# Designing a minibinder against a bacterial SulP family sulfate permease

Target sequence (possibly a single domain of the permease): MRTYRITGQIFFATAEAFHAAFDFREEGLTGVVIDLQAAHFWDISAINALDRVVLKLRHHGITVDVVGMNEATATMVERIGTHDKPGATFAVGGH

Starting binder: SRKARREFKEFLKNPREYLRIEKDGKEAYKYSKNMKDVFREYLREEGLSEREINRFFEEIKRAGSVRESKRLIEEIIRRVEN

Predicted starting complex, target first:
Amino acid sequence: MRTYRITGQIFFATAEAFHAAFDFREEGLTGVVIDLQAAHFWDISAINALDRVVLKLRHHGITVDVVGMNEATATMVERIGTHDKPGATFAVGGH
Amino acid sequence: SRKARREFKEFLKNPREYLRIEKDGKEAYKYSKNMKDVFREYLREEGLSEREINRFFEEIKRAGSVRESKRLIEEIIRRVEN
């Protein structure tokens, strides 16, 4: 189990840094918690980065729990997010 | 007014310093400030109406690229500083 706590601003200028901070190849890891309690998501780029992280972790067999979203973030995830929707999978080149 | 303007401009120079990711660590509360709220205050102090401010943030949410988001932010700052 590994907890990632995200503090600060996620938007077009920081979305790649957000994604890059996660370790997708950690041996023995079965579960991840992503704590967004202090995170502020601004735009579609930020939500897409969150989606990519969650779905990539799941692709590697890691259980992911996203917690602590504020109302604004939760609204954006509901409206444009994919990781919390039925049938969402990490897209691997149209296999 | 001067505080919000200064805070937001400092943020734009080094946006990565306002993002912290901790693995199994404690939350750094000083990085949790909502810079969108700081930006709204700056624009309000410079005289934009609530309607204009809300429209701008809706445009940011719909921006489909890094270039578009950056352009929108730079344009509104230029508008209020001239």
């Amino acid at each position: 189990m590994r907890t990632y706590r995200i503090t600060g601003q996620i938007f077009f200028a920081t979305a790649e840094a957000f994604h890059a901070a996660f370790d997708f190849r950690e041996e023995g890891l079965t579960g991840v918690v992503i704590d967004l309690q202090a995170a502020h998501f601004w735009d579609i780029s930020a939500i897409n980065a969150l989606d990519r992280v969650v779905l990539k972790l799941r692709h590697h067999g890691i259980t992911v729990d996203v917690v602590g979203m504020n109302e604004a973030t939760a609204t954006m995830v509901e409206r444009i997010g994919t990781h919390d929707k039925p049938g969402a999978t990490f897209a691997v080149g149209g296999h | 007014s001067r505080k919000a303007r200064r805070e937001f401009k400092e943020f734009l120079k080094n946006p990565r310093e306002y993002l912290r990711i901790e693995k199994d660590g404690k939350e750094a509360y000083k990085y949790s400030k909502n810079m969108k709220d700081v930006f709204r205050e700056y624009l309000r102090e410079e005289g934009l109406s609530e309607r204009e401010i809300n429209r701008f943030f809706e445009e940011i949410k719909r921006a489909g690229s890094v270039r578009e988001s950056k352009r929108l932010i730079e344009e509104i700052i230029r508008r209020v500083e001239n």

All structures and changes in binding described here are computed predictions, not measurements.

## The binder's strand and nearby loops

We begin with p.Glu22Gln + p.Lys70Leu, in the binder's strand and fourth helix. The starting design, our initial parent, has no reliable docked position, so neither residue has known partners. The mutant is predicted to stick to the target worse than the parent. It cannot be placed either, leaving no contacts to explain why.

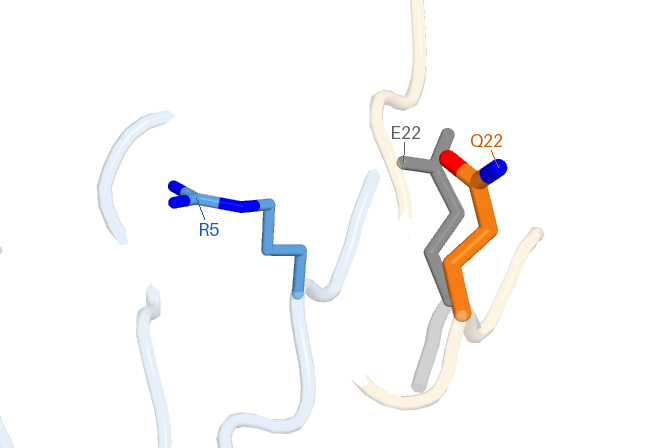
Binder p.Glu22Gln near target Arg5, with the old side chain gray, the new one orange and the target blue. The close-ups each come from a single predicted structure, whose polar contacts are dashed; the text follows the consensus of the predictions, so the two can differ.

Next, p.Tyr31Asp changes a loop residue, again with no assignable partners. Introducing it is expected to raise binding, and this mutant becomes the parent. A docked arrangement emerges, but Asp31 only grazes target Ala38. The small acidic side chain may help by shaping the loop, though the contacts do not establish that.

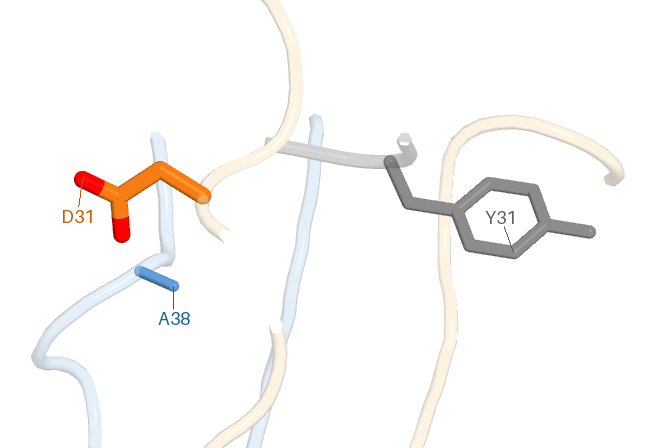
The p.Tyr31Asp site and target Ala38, with the old binder overlaid on the new pose.

In p.Arg20Ser + p.Asp24Tyr, the original Arg20 pairs its backbone with target Thr7. Asp24, just past the strand, lies against target Arg2, forms a salt bridge with it and hydrogen-bonds to the Thr3 backbone. The predicted outcome against the parent is a large loss. Docking becomes uncertain, plausibly because tyrosine cannot supply the salt bridge, although Ser20 may contribute.

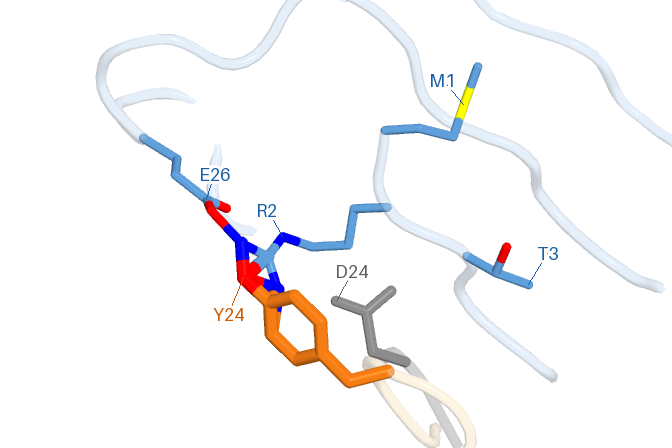
Binder p.Asp24Tyr with target Met1, Arg2, Thr3 and Glu26.

The mutant p.Pro15Lys + p.Asp24Ala replaces the same aspartate and a loop proline that rests on target Phe11. Its computed affinity comes out far behind the parent's. No dependable complex forms, and losing either the carboxylate or the proline's rigid, nonpolar ring could be responsible.

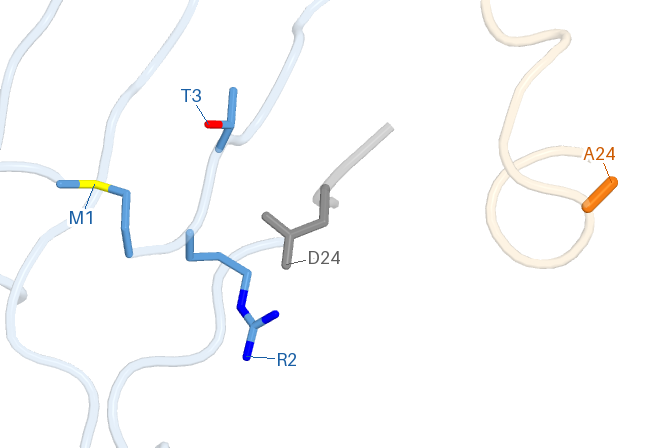
Binder p.Asp24Ala with target Met1, Arg2 and Thr3, the mutant overlaid on the parent's pose.

## Around target Trp42 and His40

In the binder's second helix, p.Lys36Met alters a residue lying against target Trp42. With it, modelled binding comes out stronger than for the parent, and we keep it. Met36 holds the same contact, and an uncharged chain of similar length probably suits the indole ring better. The gain comes despite a lost salt bridge between binder Lys23 and target Asp23.

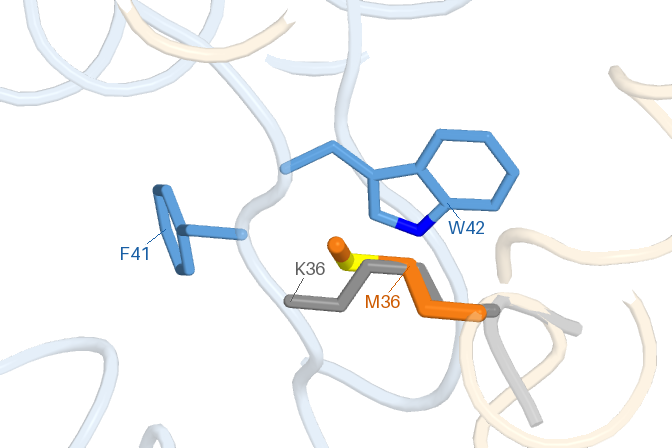
Binder p.Lys36Met beside target Phe41 and Trp42.

Then p.Met36Leu + p.Val38Ala changes that methionine and a valine with no persistent target partner. This mutant is predicted to stick far worse than the parent. Its placement is unreliable. Branched leucine may fit Trp42 poorly, or trimming Val38 may loosen the binder's own fold.

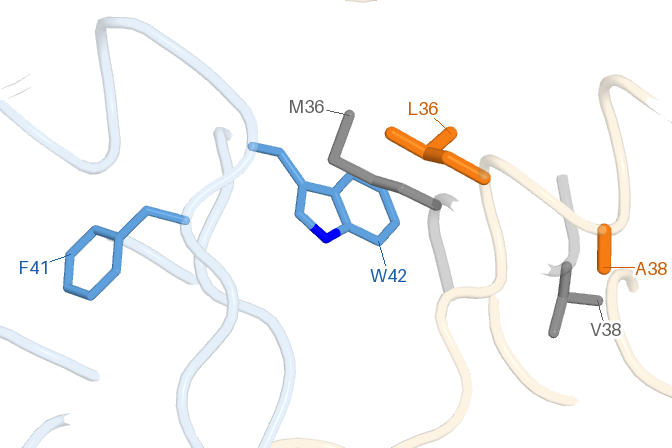
Binder p.Met36Leu + p.Val38Ala with target Phe41 and Trp42.

In p.Glu22Asp + p.Ile60Lys, Glu22 starts out backbone-paired with target Arg5, while Ile60, in the third helix, brushes target Trp42 and Asp43. Introducing the pair should leave predicted binding about intact, so the parent stays. Asp22 preserves the pairing, and Lys60 hydrogen-bonds to the Trp42 backbone without net benefit. Both sites apparently have some latitude.

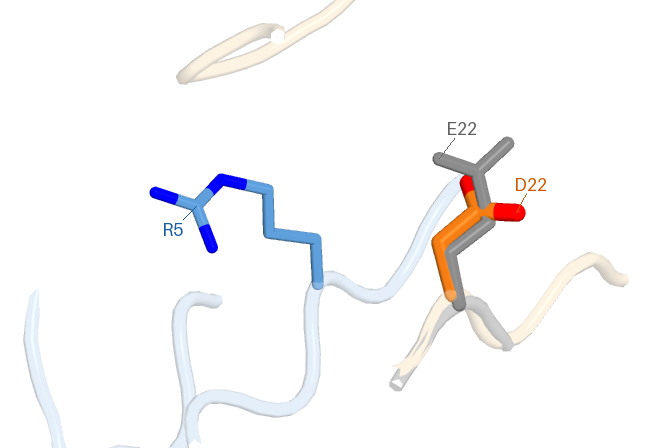
Binder p.Glu22Asp beside target Arg5.

Next door in the third helix, p.Lys61Val replaces a lysine in light contact with target Trp42, Ile44 and Arg79. The computed outcome is a wash, and we do not keep it. Val61 skims target Trp42, Asp43, Ile44 and Met76, apparently trading one loose fit for another.

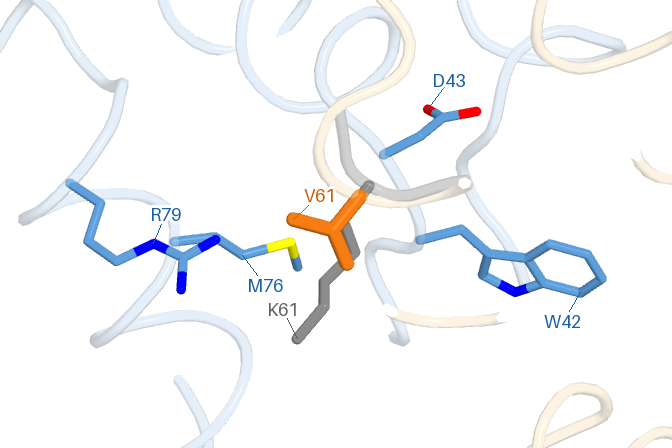
Binder p.Lys61Val with target Trp42, Asp43, Met76 and Arg79.

The mutant p.Ser32Gln + p.Ala63Leu changes two loops. Ser32 sits against target Ala38, hydrogen-bonding to its backbone and, through its own backbone, to His40; Ala63 grazes target Ile44. Predicted affinity comes out ahead of the parent's, and both mutations carry forward. Gln32 keeps the His40 bond and exchanges Ala38 for contact with target Gly8 and a hydrogen bond to Gln9. Binder Glu27 gains a backbone bond to target Arg5, while Leu63 remains peripheral. Glutamine's longer polar reach is an attractive explanation, but it is not tested alone.

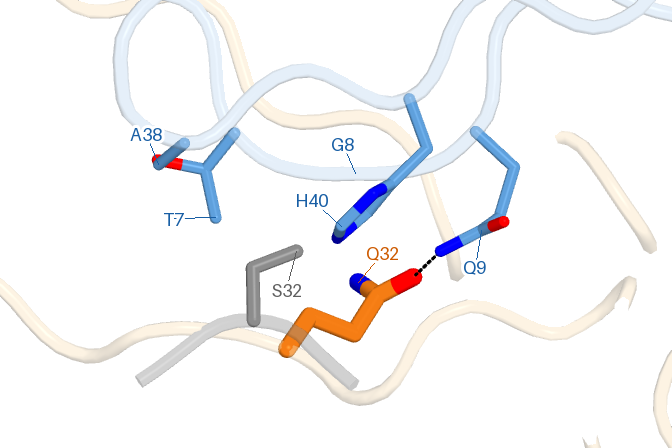
Binder p.Ser32Gln among target Thr7, Gly8, Gln9, Ala38 and His40.

## Target Phe12 and the flanks of the interface

In the fourth helix, p.Lys70Phe replaces a lysine lying along target Phe12. With it, modelled binding comes out much weaker than for the parent. The complex loses its definition. A rigid ring may not fit where a flexible chain does, or the charge may matter; either would be consistent with the earlier Leu70 mutant.

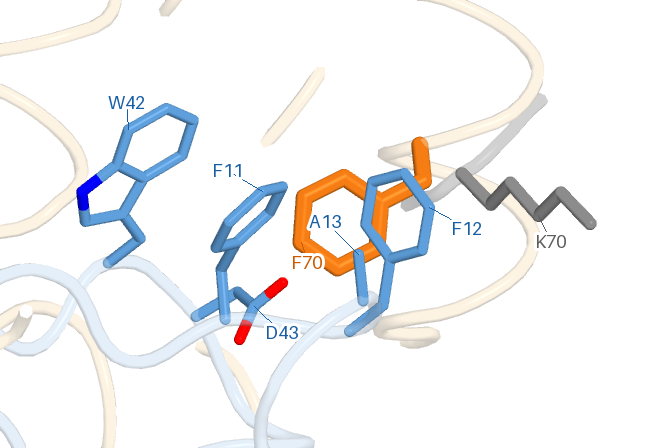
Binder p.Lys70Phe near target Phe11, Phe12, Ala13, Trp42 and Asp43, the mutant overlaid on the parent's pose.

Back on the strand, p.Glu22Met + p.Lys23Gln alters the backbone partner of target Arg5 and a lysine resting on target Arg2 and Tyr4. The mutant is predicted to stick far worse than the parent. No trustworthy docking remains. Losing the acid near Arg5 or the long basic chain over Tyr4 could each account for that.

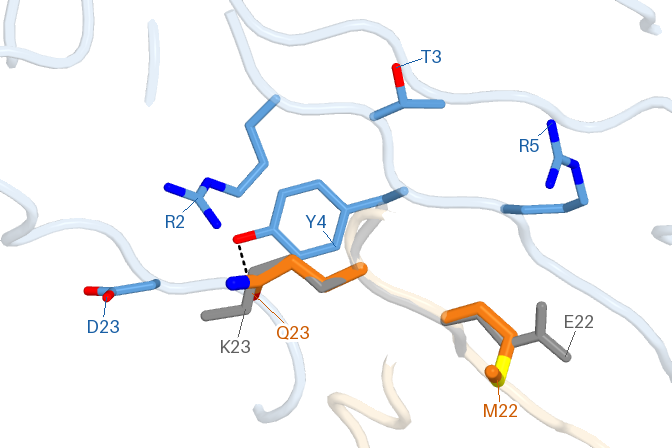
Binder p.Glu22Met + p.Lys23Gln with target Arg2, Thr3, Tyr4, Arg5 and Asp23.

In p.Ile60Leu + p.Lys61Val, both original residues lightly touch target Trp42, and Ile60 also grazes Asp43. Introducing the pair is expected to raise binding, and it gives us a new parent. Leu60 keeps those faint contacts, while Val61 makes a backbone-to-backbone hydrogen bond with target Ile44. Valine alone was neutral in an earlier parent, so it may need Leu60 or the intervening loop mutations to seat this helix end.

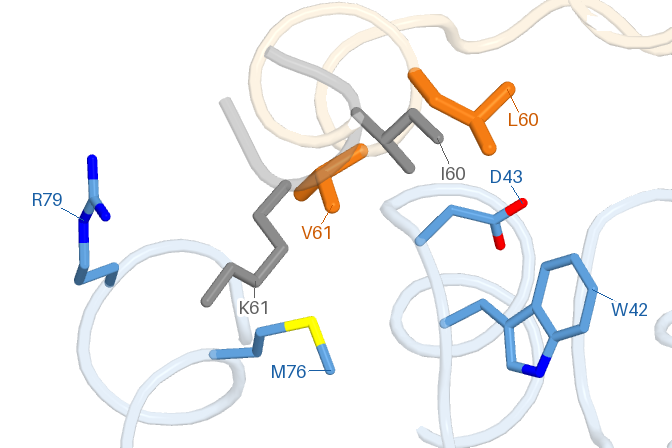
Binder p.Ile60Leu + p.Lys61Val with target Trp42, Asp43, Met76 and Arg79.

The mutation p.Ser69Asn enlarges a fourth-helix residue nestled against target Phe12. The predicted outcome against the parent is a large loss. The binder no longer docks convincingly, suggesting that a bulkier polar amide is unwelcome beside this ring.

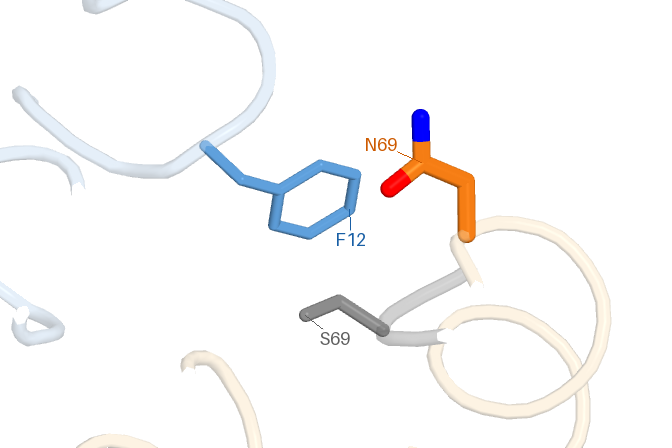
Binder p.Ser69Asn beside target Phe12.

With p.Lys23Arg + p.Glu27Asp, we change the lysine on target Arg2 and Tyr4 and the loop glutamate whose backbone bonds to target Arg5. Computed affinity comes out about even, and the parent stays. The new residues reproduce those contacts, probably because the charges are conserved and the bond at 27 uses main-chain atoms.

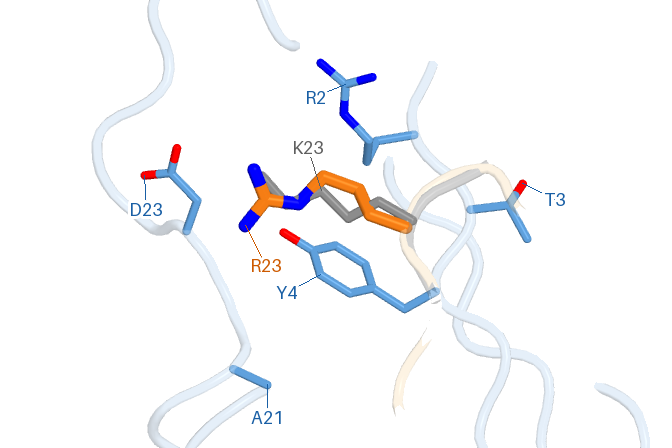
Binder p.Lys23Arg with target Arg2, Thr3, Tyr4, Ala21 and Asp23.

The mutant p.Met36Glu + p.Leu63Met replaces the methionine on target Trp42 and a leucine skimming target Ile44 and Ser45. Modelled binding comes out much weaker than for the parent. Glu36 has only a glancing contact with Trp42, Met63 behaves much like leucine, and binder Lys23 sits near the like-charged target Arg2. The carboxylate beside the indole is the likelier culprit, matching methionine's advantage over charged lysine.

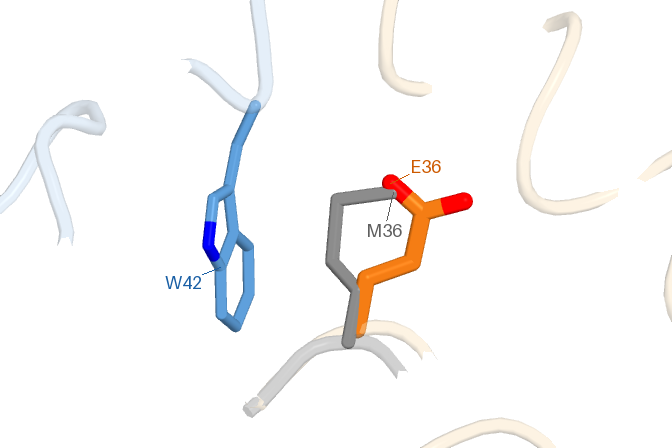
Binder p.Met36Glu beside target Trp42.

In p.Glu27Lys + p.Ser69Asn, the residues replaced bond to target Arg5 and lean on target Phe12, respectively. The mutant is predicted to stick far worse than the parent. Lys27 retains the backbone bond, but Asn69 has no lasting target contact. Binder Met35 settles against target Trp42, and the bond between binder Val61 and target Ile44 disappears. Asn69 was damaging alone, so the charge reversal need not be to blame.

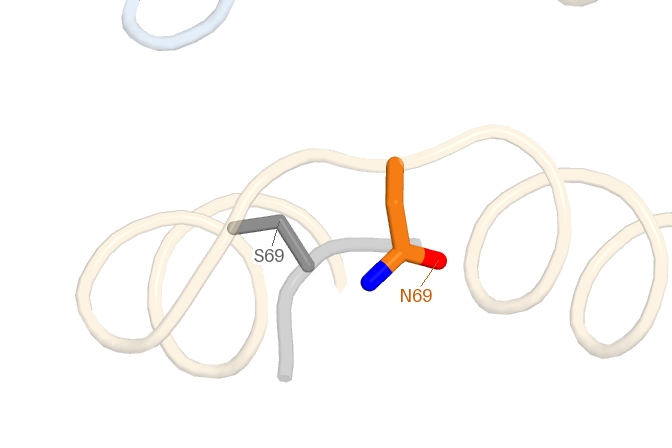
The p.Ser69Asn site, with the old binder overlaid on the new pose and no target residue near enough to draw.

## Along the target's N-terminal strand

The mutant p.Pro15Val + p.Asp24Glu changes the proline against target Phe11 and Ala13 and the aspartate gripping target Arg2 and Thr3. Introducing the pair is expected to lower binding sharply. Docking is again unresolved, even though the negative charge survives. Aspartate's exact reach may matter, or the proline may be needed to shape its loop.

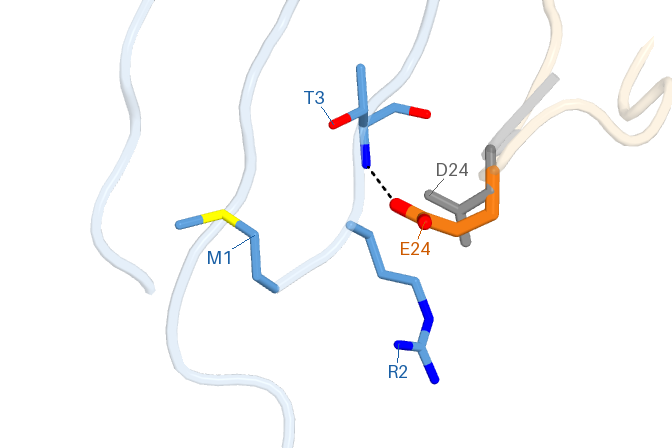
Binder p.Asp24Glu with target Met1, Arg2 and Thr3.

In p.Gly25Ala + p.Glu59Arg, the loop glycine grazes target Arg5, and the third-helix glutamate has no regular target partner. The predicted outcome is a gain over the parent, and both mutations are kept. Ala25 still only grazes Arg5, and Arg59 finds no stable partner, so these contacts do not explain the result. A stiffer loop or altered surface charge might.

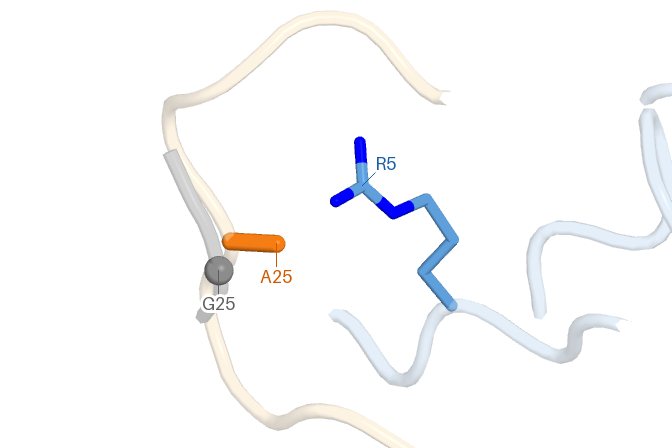
Binder p.Gly25Ala near target Arg5.

The mutant p.Tyr18Leu + p.Glu22Pro alters a loop tyrosine backbone-paired with target Gln9, along with Glu22, which in this parent adds side-chain packing and a salt bridge to its pairing with target Arg5. Computed affinity comes out far behind the parent's, and the binder cannot be reliably placed. Proline lacks both the charge and a backbone amide hydrogen, so it probably disrupts the strand pairing, though Leu18 may share responsibility.

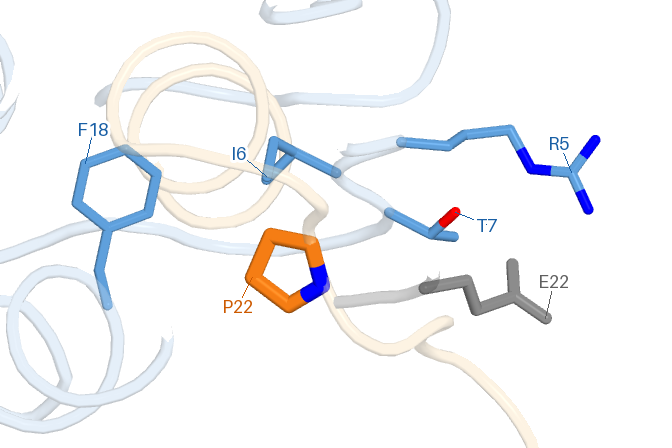
Binder p.Glu22Pro with target Arg5, Ile6, Thr7 and Phe18, the mutant overlaid on the parent's pose.

## What this target wants from a binder

The best design carries p.Gly25Ala + p.Tyr31Asp + p.Ser32Gln + p.Lys36Met + p.Glu59Arg + p.Ile60Leu + p.Lys61Val + p.Ala63Leu. It has a well-defined modelled interface and is predicted to bind far better than the starting design.

Its sequence: SRKARREFKEFLKNPREYLRIEKDAKEAYKDQKNMMDVFREYLREEGLSEREINRFFERLVRLGSVRESKRLIEEIIRRVEN

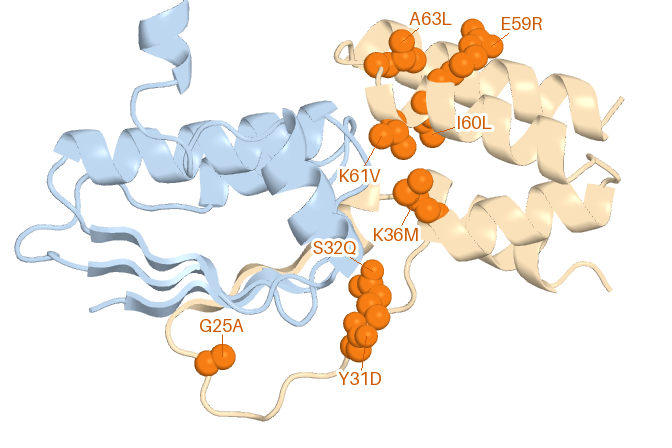
The whole final complex, with the target pale blue, the binder pale orange and side chains that differ from the start as orange spheres.

The predictions favor a binder that pairs along the target's N-terminal strand, with the backbones of binder residues 18, 20, 22 and 24 meeting target Gln9, Thr7, Arg5 and Thr3. They favor an acid at binder position 22, a long basic chain at 23 and aspartate at 24, although these positions were only changed alongside others. Binder Leu19 and Ile21, never varied, provide nonpolar contact with target Phe18. In the following loop, Asp31 is preferred to tyrosine, and Gln32 offers a polar link to target Gln9.

The target's aromatic residues carry much of the remaining interface. Trp42 is covered by binder Phe8, Phe11 and Met36, with flexible, uncharged methionine the favored choice at 36. Target Phe11 meets binder Phe11 and Pro15, and target Phe12 meets binder Val66, Ile73 and the small Ser69. Binder Val61, kept together with Leu60, adds a backbone link to target Ile44.

The predictions argue most directly against asparagine at binder position 69 and phenylalanine at 70. With less certainty, they also discourage a charge at 36, proline within the strand, and replacing Pro15 or Asp24.